# Editing a nanobody against a BrnT family toxin

The target was a BrnT family toxin from Thalassospira.

Target sequence: MYEWDDSKNKLNAEKHGVAFEQMERFDWDTAFIIPDDRHTELRWFAIGFIGHRVYAVAFAERGDKVRIISLRKANKREQKRYSDVQT

Starting nanobody, numbered sequentially rather than by an antibody scheme: QVQLQESGGGVVGPGGSLRLACAFSGRTSGAYTEAWFRQTPGEERDFVAAIQWGNGLTSYGDFVEGRFTITRDNAKNTVNLQMNFLKPEDTADYYCAALVIRDSGTLRLYWGQGTQVTVSS

This is the structural model for those sequences.
């Protein structure tokens, strides 16, 4: 189950053209997932498909829920990193 | 549920080596990543290494500088951290963790109890 701050979702949609609701379509089975180590809160970074495009999502664990922090189309470096893991 | 248990910690001189193991038990499904973290008292937890299930891809914290290697033994269901060229700065409690994500976006983050590594100067 996903959760997020509604204000941040609106800002993310304005900035990146993608609403957090799109995470319902995210393919976790083929995603590349690594921890995103920060001083205050453990975050995770995933690169994976929504439809035909590769997206980058930053998220944190909150109980049993995935808290979405940001979601955007993957940039060229991220796309290459994802392609390298999929061979 | 998933349970994690670390082993292999101990005391070693500078430049020495240790091999940590994380035994993984319980039923798993979905995508997941297994990782090692470390923590010294009064400091925040540091990312050490991660390995993704399925594709075997690894990543390392910057301070590792090629000295540590994470591997997965599917037959024993363990994730191992080979630590070489240990420095006093590597002294910490080392924790393994597993992030398991199911199709609905439900996730579970599991932690082991930790194993102490001490590099005496």
């Amino acid at each position: 189950m996903y959760e997020w701050d509604d204000s941040k979702n609106k800002l993310n949609a304005e900035k990146h053209g993608v609403a957090f609701e799109q995470m319902e379509r995210f393919d976790w089975d083929t995603a590349f997932i690594i921890p995103d180590d920060r001083h205050t809160e453990l975050r995770w970074f995933a690169i994976g498909f929504i439809g035909h495009r590769v997206y980058a999502v930053a998220f944190a664990e909150r109980g049993d829920k995935v808290r979405i922090i940001s979601l955007r189309k993957a940039n060229k470096r991220e796309q290459k990193r994802y392609s390298d893991v999929q061979t | 549920q998933v349970q994690l248990q670390e082993s292999g910690g101990g005391v070693v001189g500078p430049g020495g080596s240790l091999r940590l193991a994380c035994a993984f038990s319980g039923r798993t499904s979905g995508a997941y990543t297994e990782a090692w973290f470390r923590q010294t008292p009064g400091e925040e937890r540091d990312f050490v290494a991660a390995i993704q299930w399925g594709n075997g891809l690894t990543s390392y914290g910057d301070f590792v500088e090629g000295r540590f290697t994470i591997t997965r033994d599917n037959a024993k269901n363990t994730v191992n951290l080979q630590m070489n060229f240990l420095k006093p700065e590597d002294t910490a409690d080392y924790y393994c963790a597993a992030l398991v994500i199911r199709d609905s976006g439900t996730l579970r983050l599991y932690w082991g109890q930790g194993t102490q590594v001490t590099v005496s100067s």

Every structure described here was modeled, and every binding outcome was predicted from those models rather than measured.

## Leucine 107 to glutamine and leucine 109 to isoleucine

This pair of CDR3 edits was predicted to destabilize the complex severely, so the starting nanobody remained the parent, the design on which the next mutant was built. Binder Leu107 had rested against target Phe59, Glu61 and Val66, with a hydrogen bond between its backbone and that of target Asp64. Binder Leu109 had also touched target Glu61.

The mutant could not be placed reliably on the target, leaving its contacts unknown. A polar amide may have suited the hydrophobic surface around position 107 poorly, but the two edits were not separated.

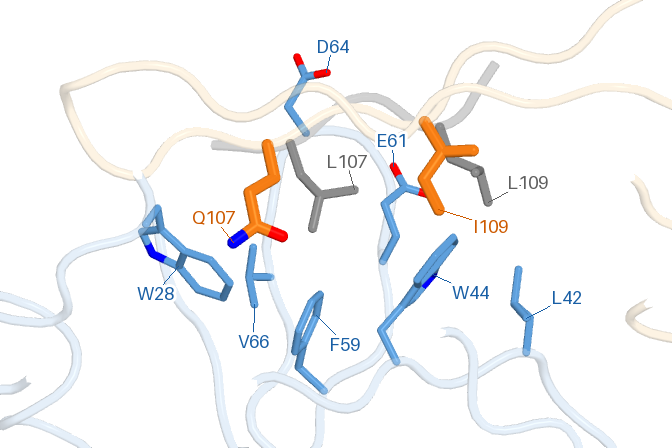
Leucine 107 to glutamine and leucine 109 to isoleucine, with old side chains in gray, new ones in orange, and target residues including Phe59, Glu61 and Val66 in blue. Dashes in these pictures mark polar contacts in a single prediction; the description keeps to bonds found in a majority of the models.

## Leucine 99 to phenylalanine, aspartate 103 to asparagine, glycine 105 to serine and arginine 108 to tyrosine

Together, these CDR3 edits were expected to hurt, and none was kept. In the parent, Leu99 lay against target Trp44 and Phe59, Arg108 formed a salt bridge with target Asp64, and Gly105 only grazed the toxin. Binder Asp103 sat near the like charge of target Asp29.

No dependable model of the mutant complex emerged. Any relief from removing that repulsion may have been outweighed by the loss of arginine's charge or the added bulk at position 99.

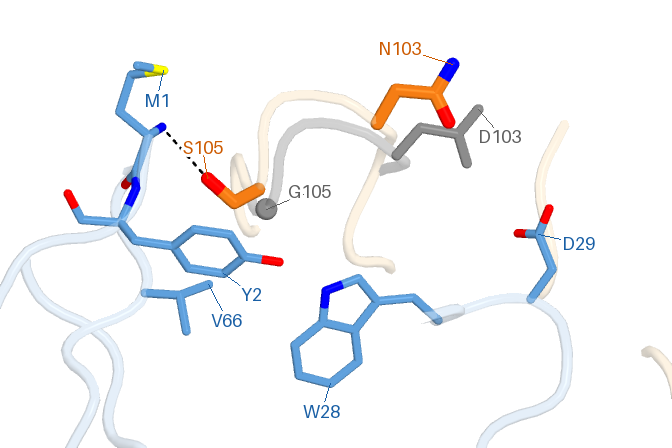
Glycine 105 to serine and aspartate 103 to asparagine, with target Met1, Tyr2, Trp28, Asp29 and Val66.

## Arginine 108 to tyrosine and leucine 109 to asparagine

The prediction for this mutant was a less stable complex, and the parent stood. Its binding arrangement was uncertain, but tyrosine could not have reproduced the salt bridge to target Asp64, and asparagine offered less nonpolar surface to lay against target Glu61. Either loss in CDR3 could have contributed.

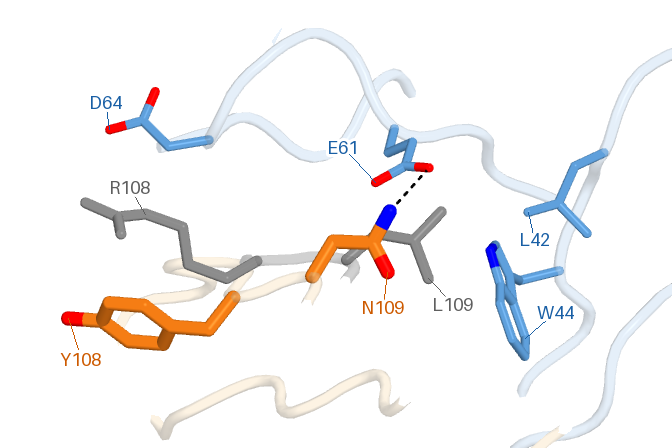
Leucine 109 to asparagine and arginine 108 to tyrosine, with target Leu42, Trp44, Glu61 and Asp64.

## Alanine 31 to methionine and asparagine 55 to leucine

These edits were expected to hurt binding and were dropped. Both sat at the rim of the interface, where Ala31 in CDR1 had brushed target Trp28 and Asp29, and Asn55 in CDR2 had just reached target Val85. Larger hydrophobic side chains can sometimes extend an interface, but this mutant had no convincing placement, and the faint original contacts did not explain why.

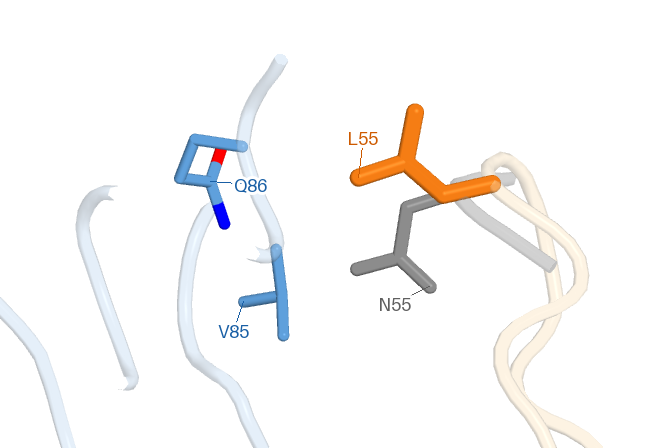
Asparagine 55 to leucine, with target Val85 and Gln86.

## Tyrosine 32 to asparagine and leucine 107 to proline

This pair was predicted to stabilize the complex, and the mutant became the parent. In CDR1, Tyr32 had made no consistent contact, whereas Asn32 hydrogen-bonded to the backbone of target Ala31 and lay against target Ile33. In CDR3, Pro107 still met target Phe59 and Val66 and added Trp28, while giving up Glu61 and the backbone bond to Asp64. Nearby, binder Leu99 gained target Ile33, and binder Thr106 shifted from target Asp64 to Tyr2.

A short amide plausibly suited the exposed target backbone, while proline may have stiffened CDR3 against a hydrophobic patch. Neither edit could be credited alone.

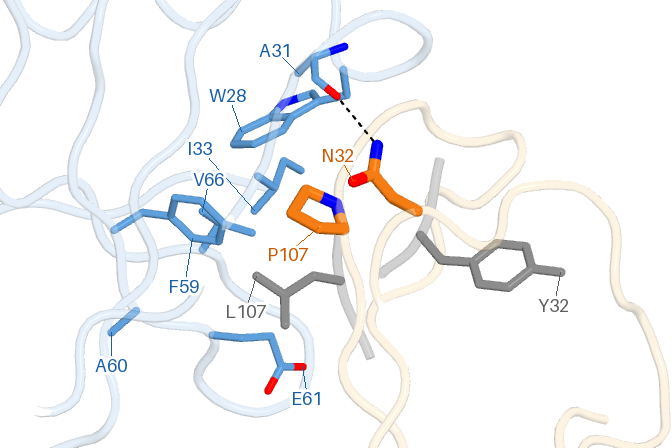
Leucine 107 to proline and tyrosine 32 to asparagine, with target residues including Trp28, Ala31, Ile33, Phe59 and Val66.

## Asparagine 32 to glutamate, leucine 57 to isoleucine, isoleucine 101 to leucine and glycine 105 to alanine

Against the new parent, this set was expected to hurt, so it was discarded. Binder Glu32 lost the hydrogen bond to target Ala31 and only skimmed that residue and target Ile33. The other edits preserved their contacts: binder Ile57 with target Phe32 and Val85, and binder Leu101 and, faintly, Ala105 with target Trp28.

Added packing elsewhere, on target Phe59 and Val66, did not compensate. Position 32 was a likely cause, since a charged glutamate side chain cannot donate a hydrogen bond as asparagine can.

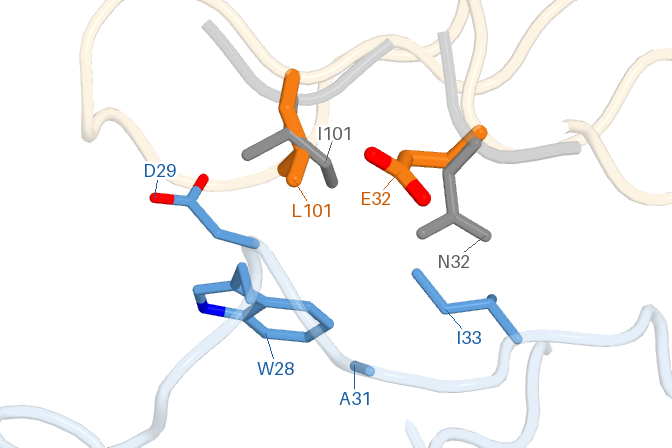
Asparagine 32 to glutamate and isoleucine 101 to leucine, with target Trp28, Asp29, Ala31 and Ile33.

## Asparagine 32 to leucine, leucine 99 to histidine, isoleucine 101 to valine and proline 107 to isoleucine

The combination was predicted to destabilize the complex and was not adopted. Binder Leu32 still touched target Ile33 but could not hydrogen-bond to target Ala31. Binder Ile107 lost target Phe59 and Val66, retaining only Trp28, which binder Val101 also continued to touch. Packing by binder Thr33, Ala50 and Thr106 fell away too.

Binder His99 did gain contact with target Phe59 and a hydrogen bond to target Glu61. An attractive new bond was apparently too little to offset losses spread across the interface.

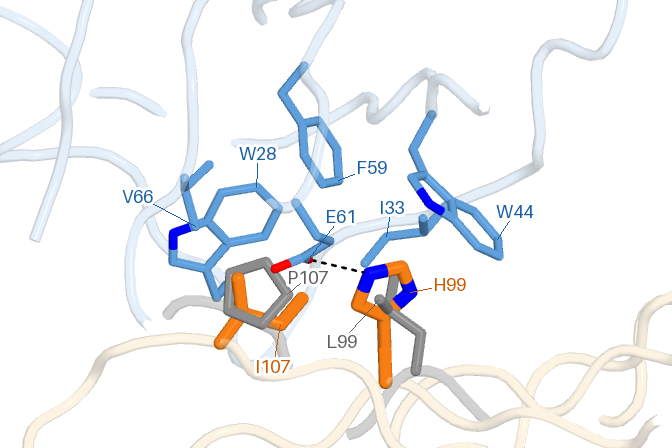
Leucine 99 to histidine and proline 107 to isoleucine, with target residues including Trp28, Trp44, Phe59 and Glu61.

## Asparagine 55 to aspartate, leucine 99 to phenylalanine, glycine 105 to proline and proline 107 to isoleucine

These edits were expected to hurt badly, and the parent was retained. No trustworthy arrangement was found for the mutant. The parent's Asn55 had touched target Val85, while its Leu99 and Pro107 had covered target Ile33, Trp44, Trp28, Phe59 and Val66 between them. Moving proline from position 107 to a formerly flexible glycine site, while enlarging residue 99, may have distorted CDR3 over that surface.

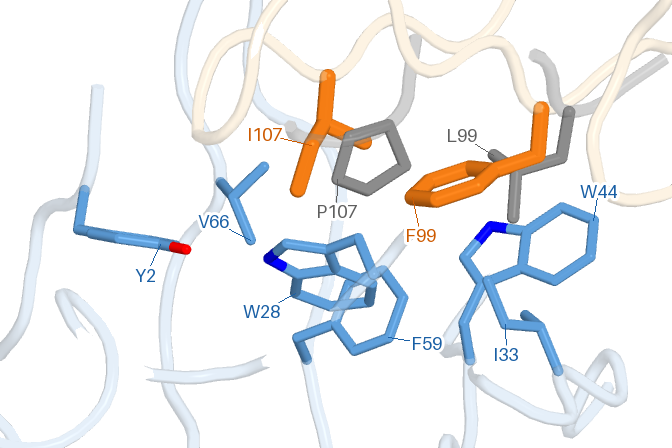
Proline 107 to isoleucine and leucine 99 to phenylalanine, with target residues including Trp28, Ile33, Trp44 and Phe59.

## Glutamine 52 to valine and threonine 106 to leucine

Predicted stability stayed about the same, and the mutant was not carried forward. In CDR2, Val52 remained against target Phe32 but lost glutamine's hydrogen bond to the backbone of target Ala31. In CDR3, Leu106 reached beyond target Tyr2 to Met1, Trp28 and Val66. Binder Thr33 also lost its contact with target Trp44. The gains and losses may have cancelled, or each may have mattered little.

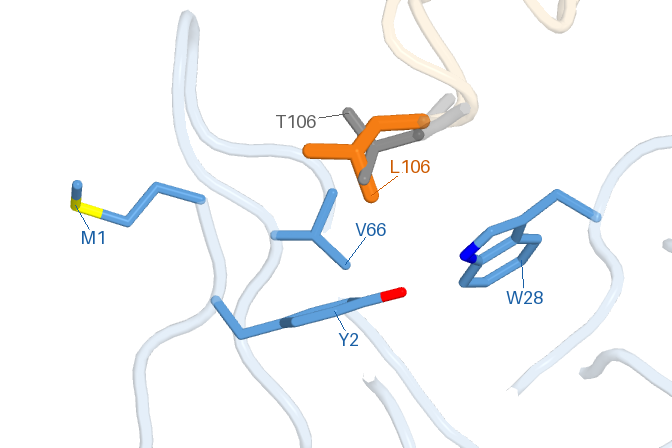
Threonine 106 to leucine, with target Met1, Tyr2, Trp28 and Val66.

## Glycine 54 to arginine and threonine 106 to isoleucine

This pair was expected neither to help nor to hurt, leaving the parent in place. Gly54 in CDR2 had lacked a steady partner, whereas Arg54 hydrogen-bonded to the backbone of target Asp29. Binder Ile106 kept target Tyr2 and added Met1 and Val66. The contacts did not explain why these additions brought no benefit.

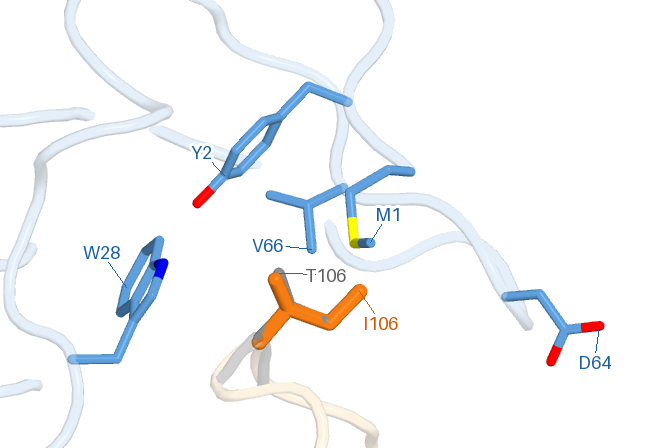
Threonine 106 to isoleucine, with target residues including Met1, Tyr2 and Val66.

## Glutamine 52 to isoleucine and leucine 57 to alanine

Little change in binding was predicted for these CDR2 edits, and the parent stayed. Binder Ile52 preserved the contact with target Phe32 without the hydrogen bond to target Ala31. The small binder Ala57 scarcely reached target Phe32 and Val85, where leucine had rested. Such tolerance suggested that neither that bond nor the leucine's bulk was essential.

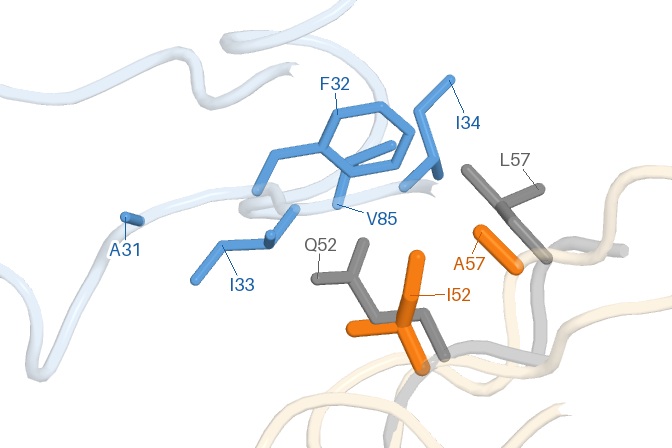
Glutamine 52 to isoleucine and leucine 57 to alanine, with target residues including Ala31, Phe32 and Val85.

## Threonine 33 to aspartate

This single CDR1 edit was predicted to destabilize the complex greatly and was rejected. Binder Thr33 had hydrogen-bonded to the backbone of target Ile33, in a strand, while nestling against target Trp44. The mutant could not be positioned with confidence.

Threonine offers both a hydroxyl and a methyl group. Aspartate probably failed to replace either, and would have brought a charge that is costly to bury beside an aromatic ring.

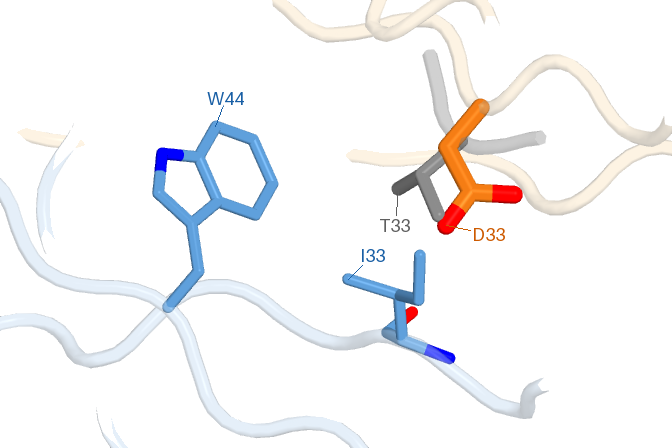
Threonine 33 to aspartate, with target Ile33 and Trp44.

## Asparagine 32 to glycine, leucine 99 to tyrosine, threonine 106 to proline and leucine 109 to glutamate

A large loss of stability was predicted, and these edits were set aside. Without a reliable model of the mutant, only the parent's contacts offered clues. Glycine removed the amide that had bonded to target Ala31, tyrosine added bulk near target Ile33 and Trp44, and proline constrained the loop beside target Tyr2. Glutamate at binder position 109 may also have been repelled by target Glu61. Their separate effects remained unknown.

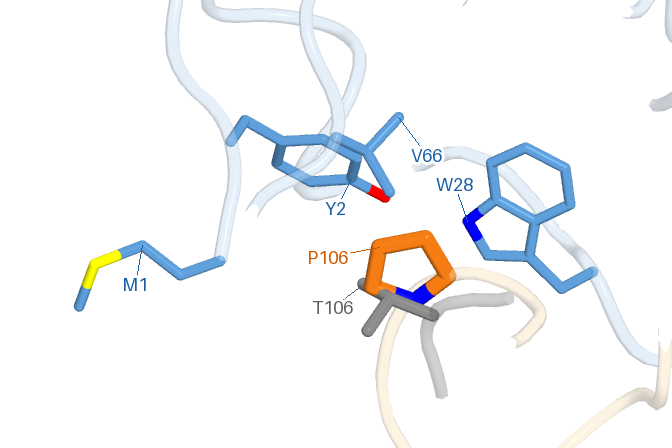
Threonine 106 to proline, with target Met1, Tyr2, Trp28 and Val66.

## Threonine 106 to leucine

On its own, this edit was expected to make no real difference, so the parent kept threonine. Binder Leu106 again spread from target Tyr2 onto Met1, Trp28 and Val66. A hydrophobic side chain was evidently tolerated among these largely nonpolar residues, but broader contact did not by itself mean stronger predicted binding.

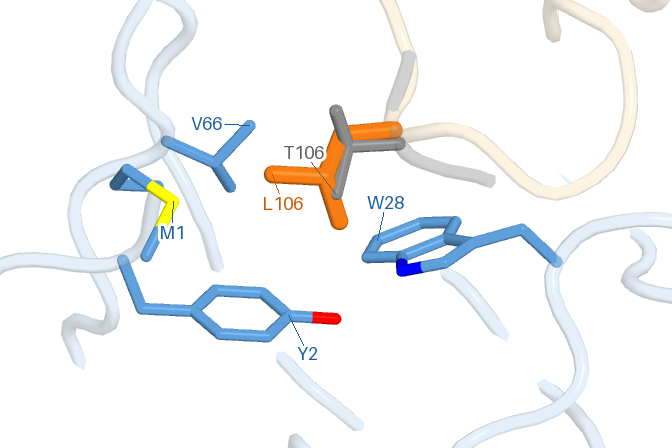
Threonine 106 to leucine, shown with target Met1, Tyr2, Trp28 and Val66.

## Asparagine 55 to tryptophan

The complex was predicted to be about as stable as before, and the edit was not retained. Asn55 in CDR2 had touched only target Val85. Tryptophan kept that contact, hydrogen-bonded to the same residue's backbone and reached target Ala31 and Phe32. The cost of holding a large side chain still may have offset these gains.

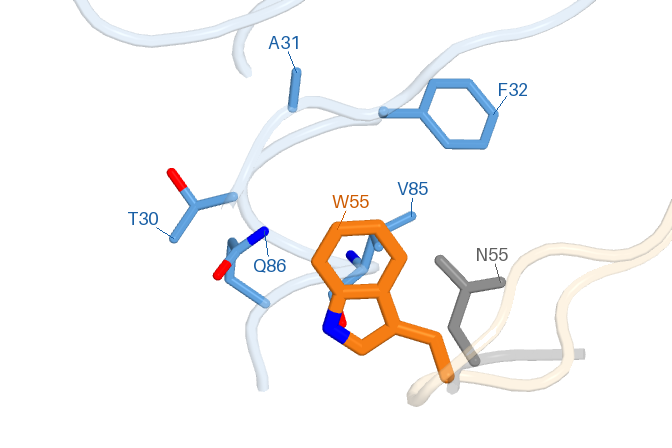
Asparagine 55 to tryptophan, with target residues including Ala31, Phe32 and Val85.

## Leucine 109 to valine

This CDR3 edit was expected to help, and the mutant took over as parent. Binder Val109 lay against target Trp44 and Glu61, just as leucine had. The visible difference was at binder Leu99, which regained contact with target Phe59. The shorter, beta-branched valine may have let the loop settle more closely, improving another residue's packing without changing its own partners.

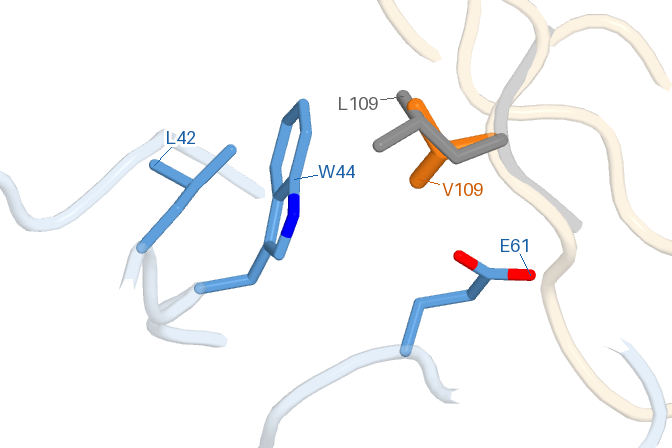
Leucine 109 to valine, with target Leu42, Trp44 and Glu61.

## Glycine 105 to leucine and arginine 108 to leucine

These CDR3 edits were predicted to destabilize the complex sharply, and both were discarded. Binder Leu105 only brushed target Trp28, as glycine had. Binder Leu108 lost the salt bridge to target Asp64 and made just glancing contact with target Glu61 and Gly63.

Removing a positive charge from this acidic patch was a plausible cause, consistent with the earlier tyrosine mutants. However, every mutant that replaced binder Gly105 also fared worse, and neither position was edited alone.

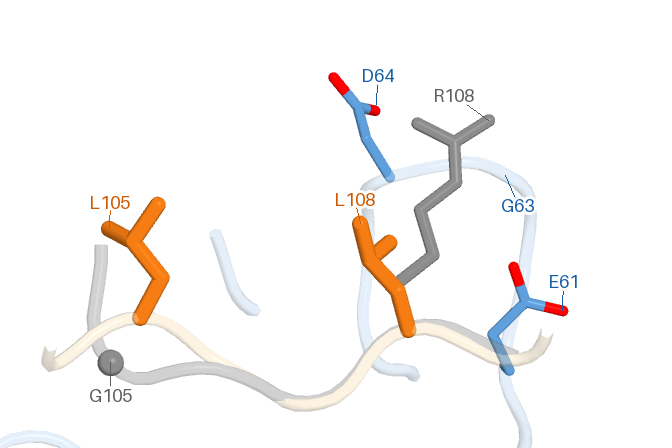
Arginine 108 to leucine and glycine 105 to leucine, with target Glu61, Gly63 and Asp64.

## Glutamate 34 to isoleucine and threonine 106 to leucine

A more stable complex was predicted for this mutant, which became the parent. Binder Leu106 added target Met1 and Val66 to the existing contact with Tyr2, while framework Glu44 lost touch with target Thr40. Position 34 in CDR1 had no lasting target contact before or after.

Because Leu106 alone had been neutral in an earlier parent, the benefit may have involved Ile34, perhaps through packing within the nanobody, or depended on the combination with Val109. The contacts could not settle this.

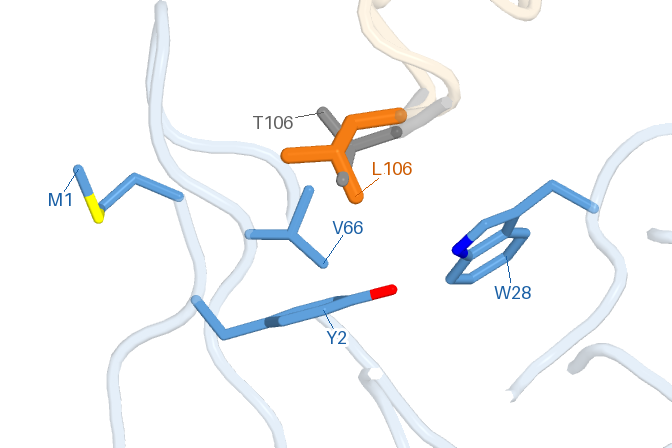
Threonine 106 to leucine, alongside target Met1, Tyr2, Trp28 and Val66.

## Glycine 54 to arginine, asparagine 55 to serine, leucine 57 to alanine and arginine 102 to aspartate

Taken together, these edits were expected to help, and all were kept. In CDR2, Arg54 found no steady partner, Ser55 grazed target Val85 as asparagine had, and Ala57 largely withdrew from target Phe32 and Val85. In CDR3, Asp102 gave up the salt bridge that arginine had made with target Asp64.

The only gain was the return of framework Glu44 to target Thr40. The contacts therefore did not account for the improvement, and no single edit could claim it.

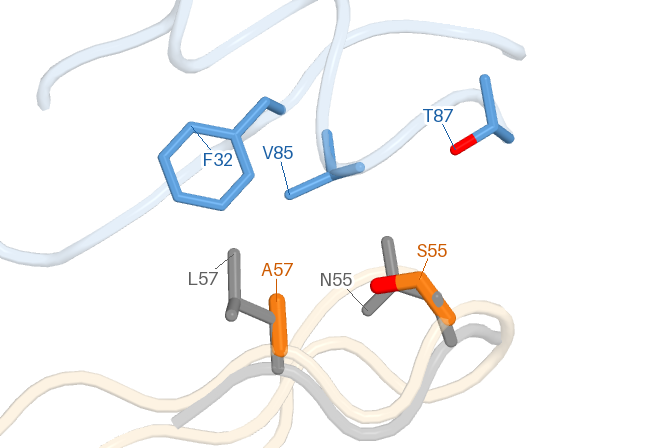
Leucine 57 to alanine and asparagine 55 to serine, with target Phe32, Val85 and Thr87.

## The resulting nanobody

That last mutant was the best design overall, with a confidently modeled interface and a complex predicted to be far more stable than the starting one. It carried Asn32 and Ile34 in CDR1; Arg54, Ser55 and Ala57 in CDR2; and Asp102, Leu106, Pro107 and Val109 in CDR3.

Final sequence: QVQLQESGGGVVGPGGSLRLACAFSGRTSGANTIAWFRQTPGEERDFVAAIQWRSGATSYGDFVEGRFTITRDNAKNTVNLQMNFLKPEDTADYYCAALVIDDSGLPRVYWGQGTQVTVSS

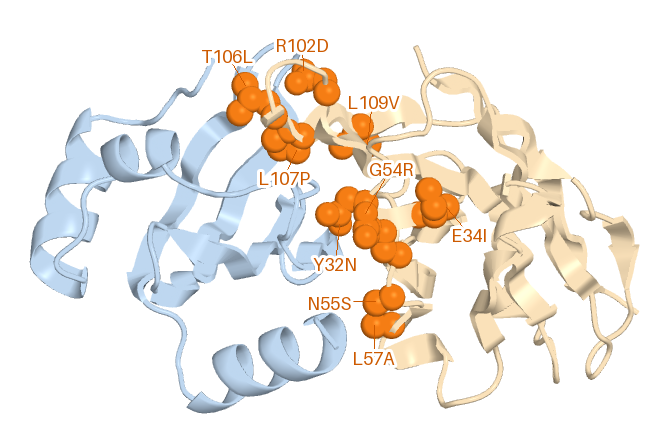
The whole final complex, with the target in pale blue, the binder in pale orange and side chains that differ from the start as orange spheres.

## What this target wanted from a binder

The predictions favored short, neutral hydrogen-bonding side chains in CDR1, with Asn32 and Thr33 engaging the backbone of target Ala31 and Ile33. In CDR3 they favored compact nonpolar residues, with Leu99, Ile101, Pro107 and Val109 covering the surface around target Trp28, Trp44, Phe59 and Val66. A positive charge also appeared useful at binder position 108, whose arginine paired with target Asp64 in earlier parents and Glu61 in the final model. Framework Phe37, Phe47 and Trp111, with Ala50 in CDR2, covered target Pro35, Asp37 and Leu42, although no edit tested them.

Binder positions 52, 54, 55, 57 and 106 were more tolerant, and extra contacts there did not reliably improve predicted binding. The clearest thing to avoid was aspartate at binder position 33. The predictions also disfavored mutants that put aromatic rings at binder position 99 or polar residues at 109, or that replaced binder Asn32, Gly105, Pro107 or Arg108, though all of that evidence came from combined edits.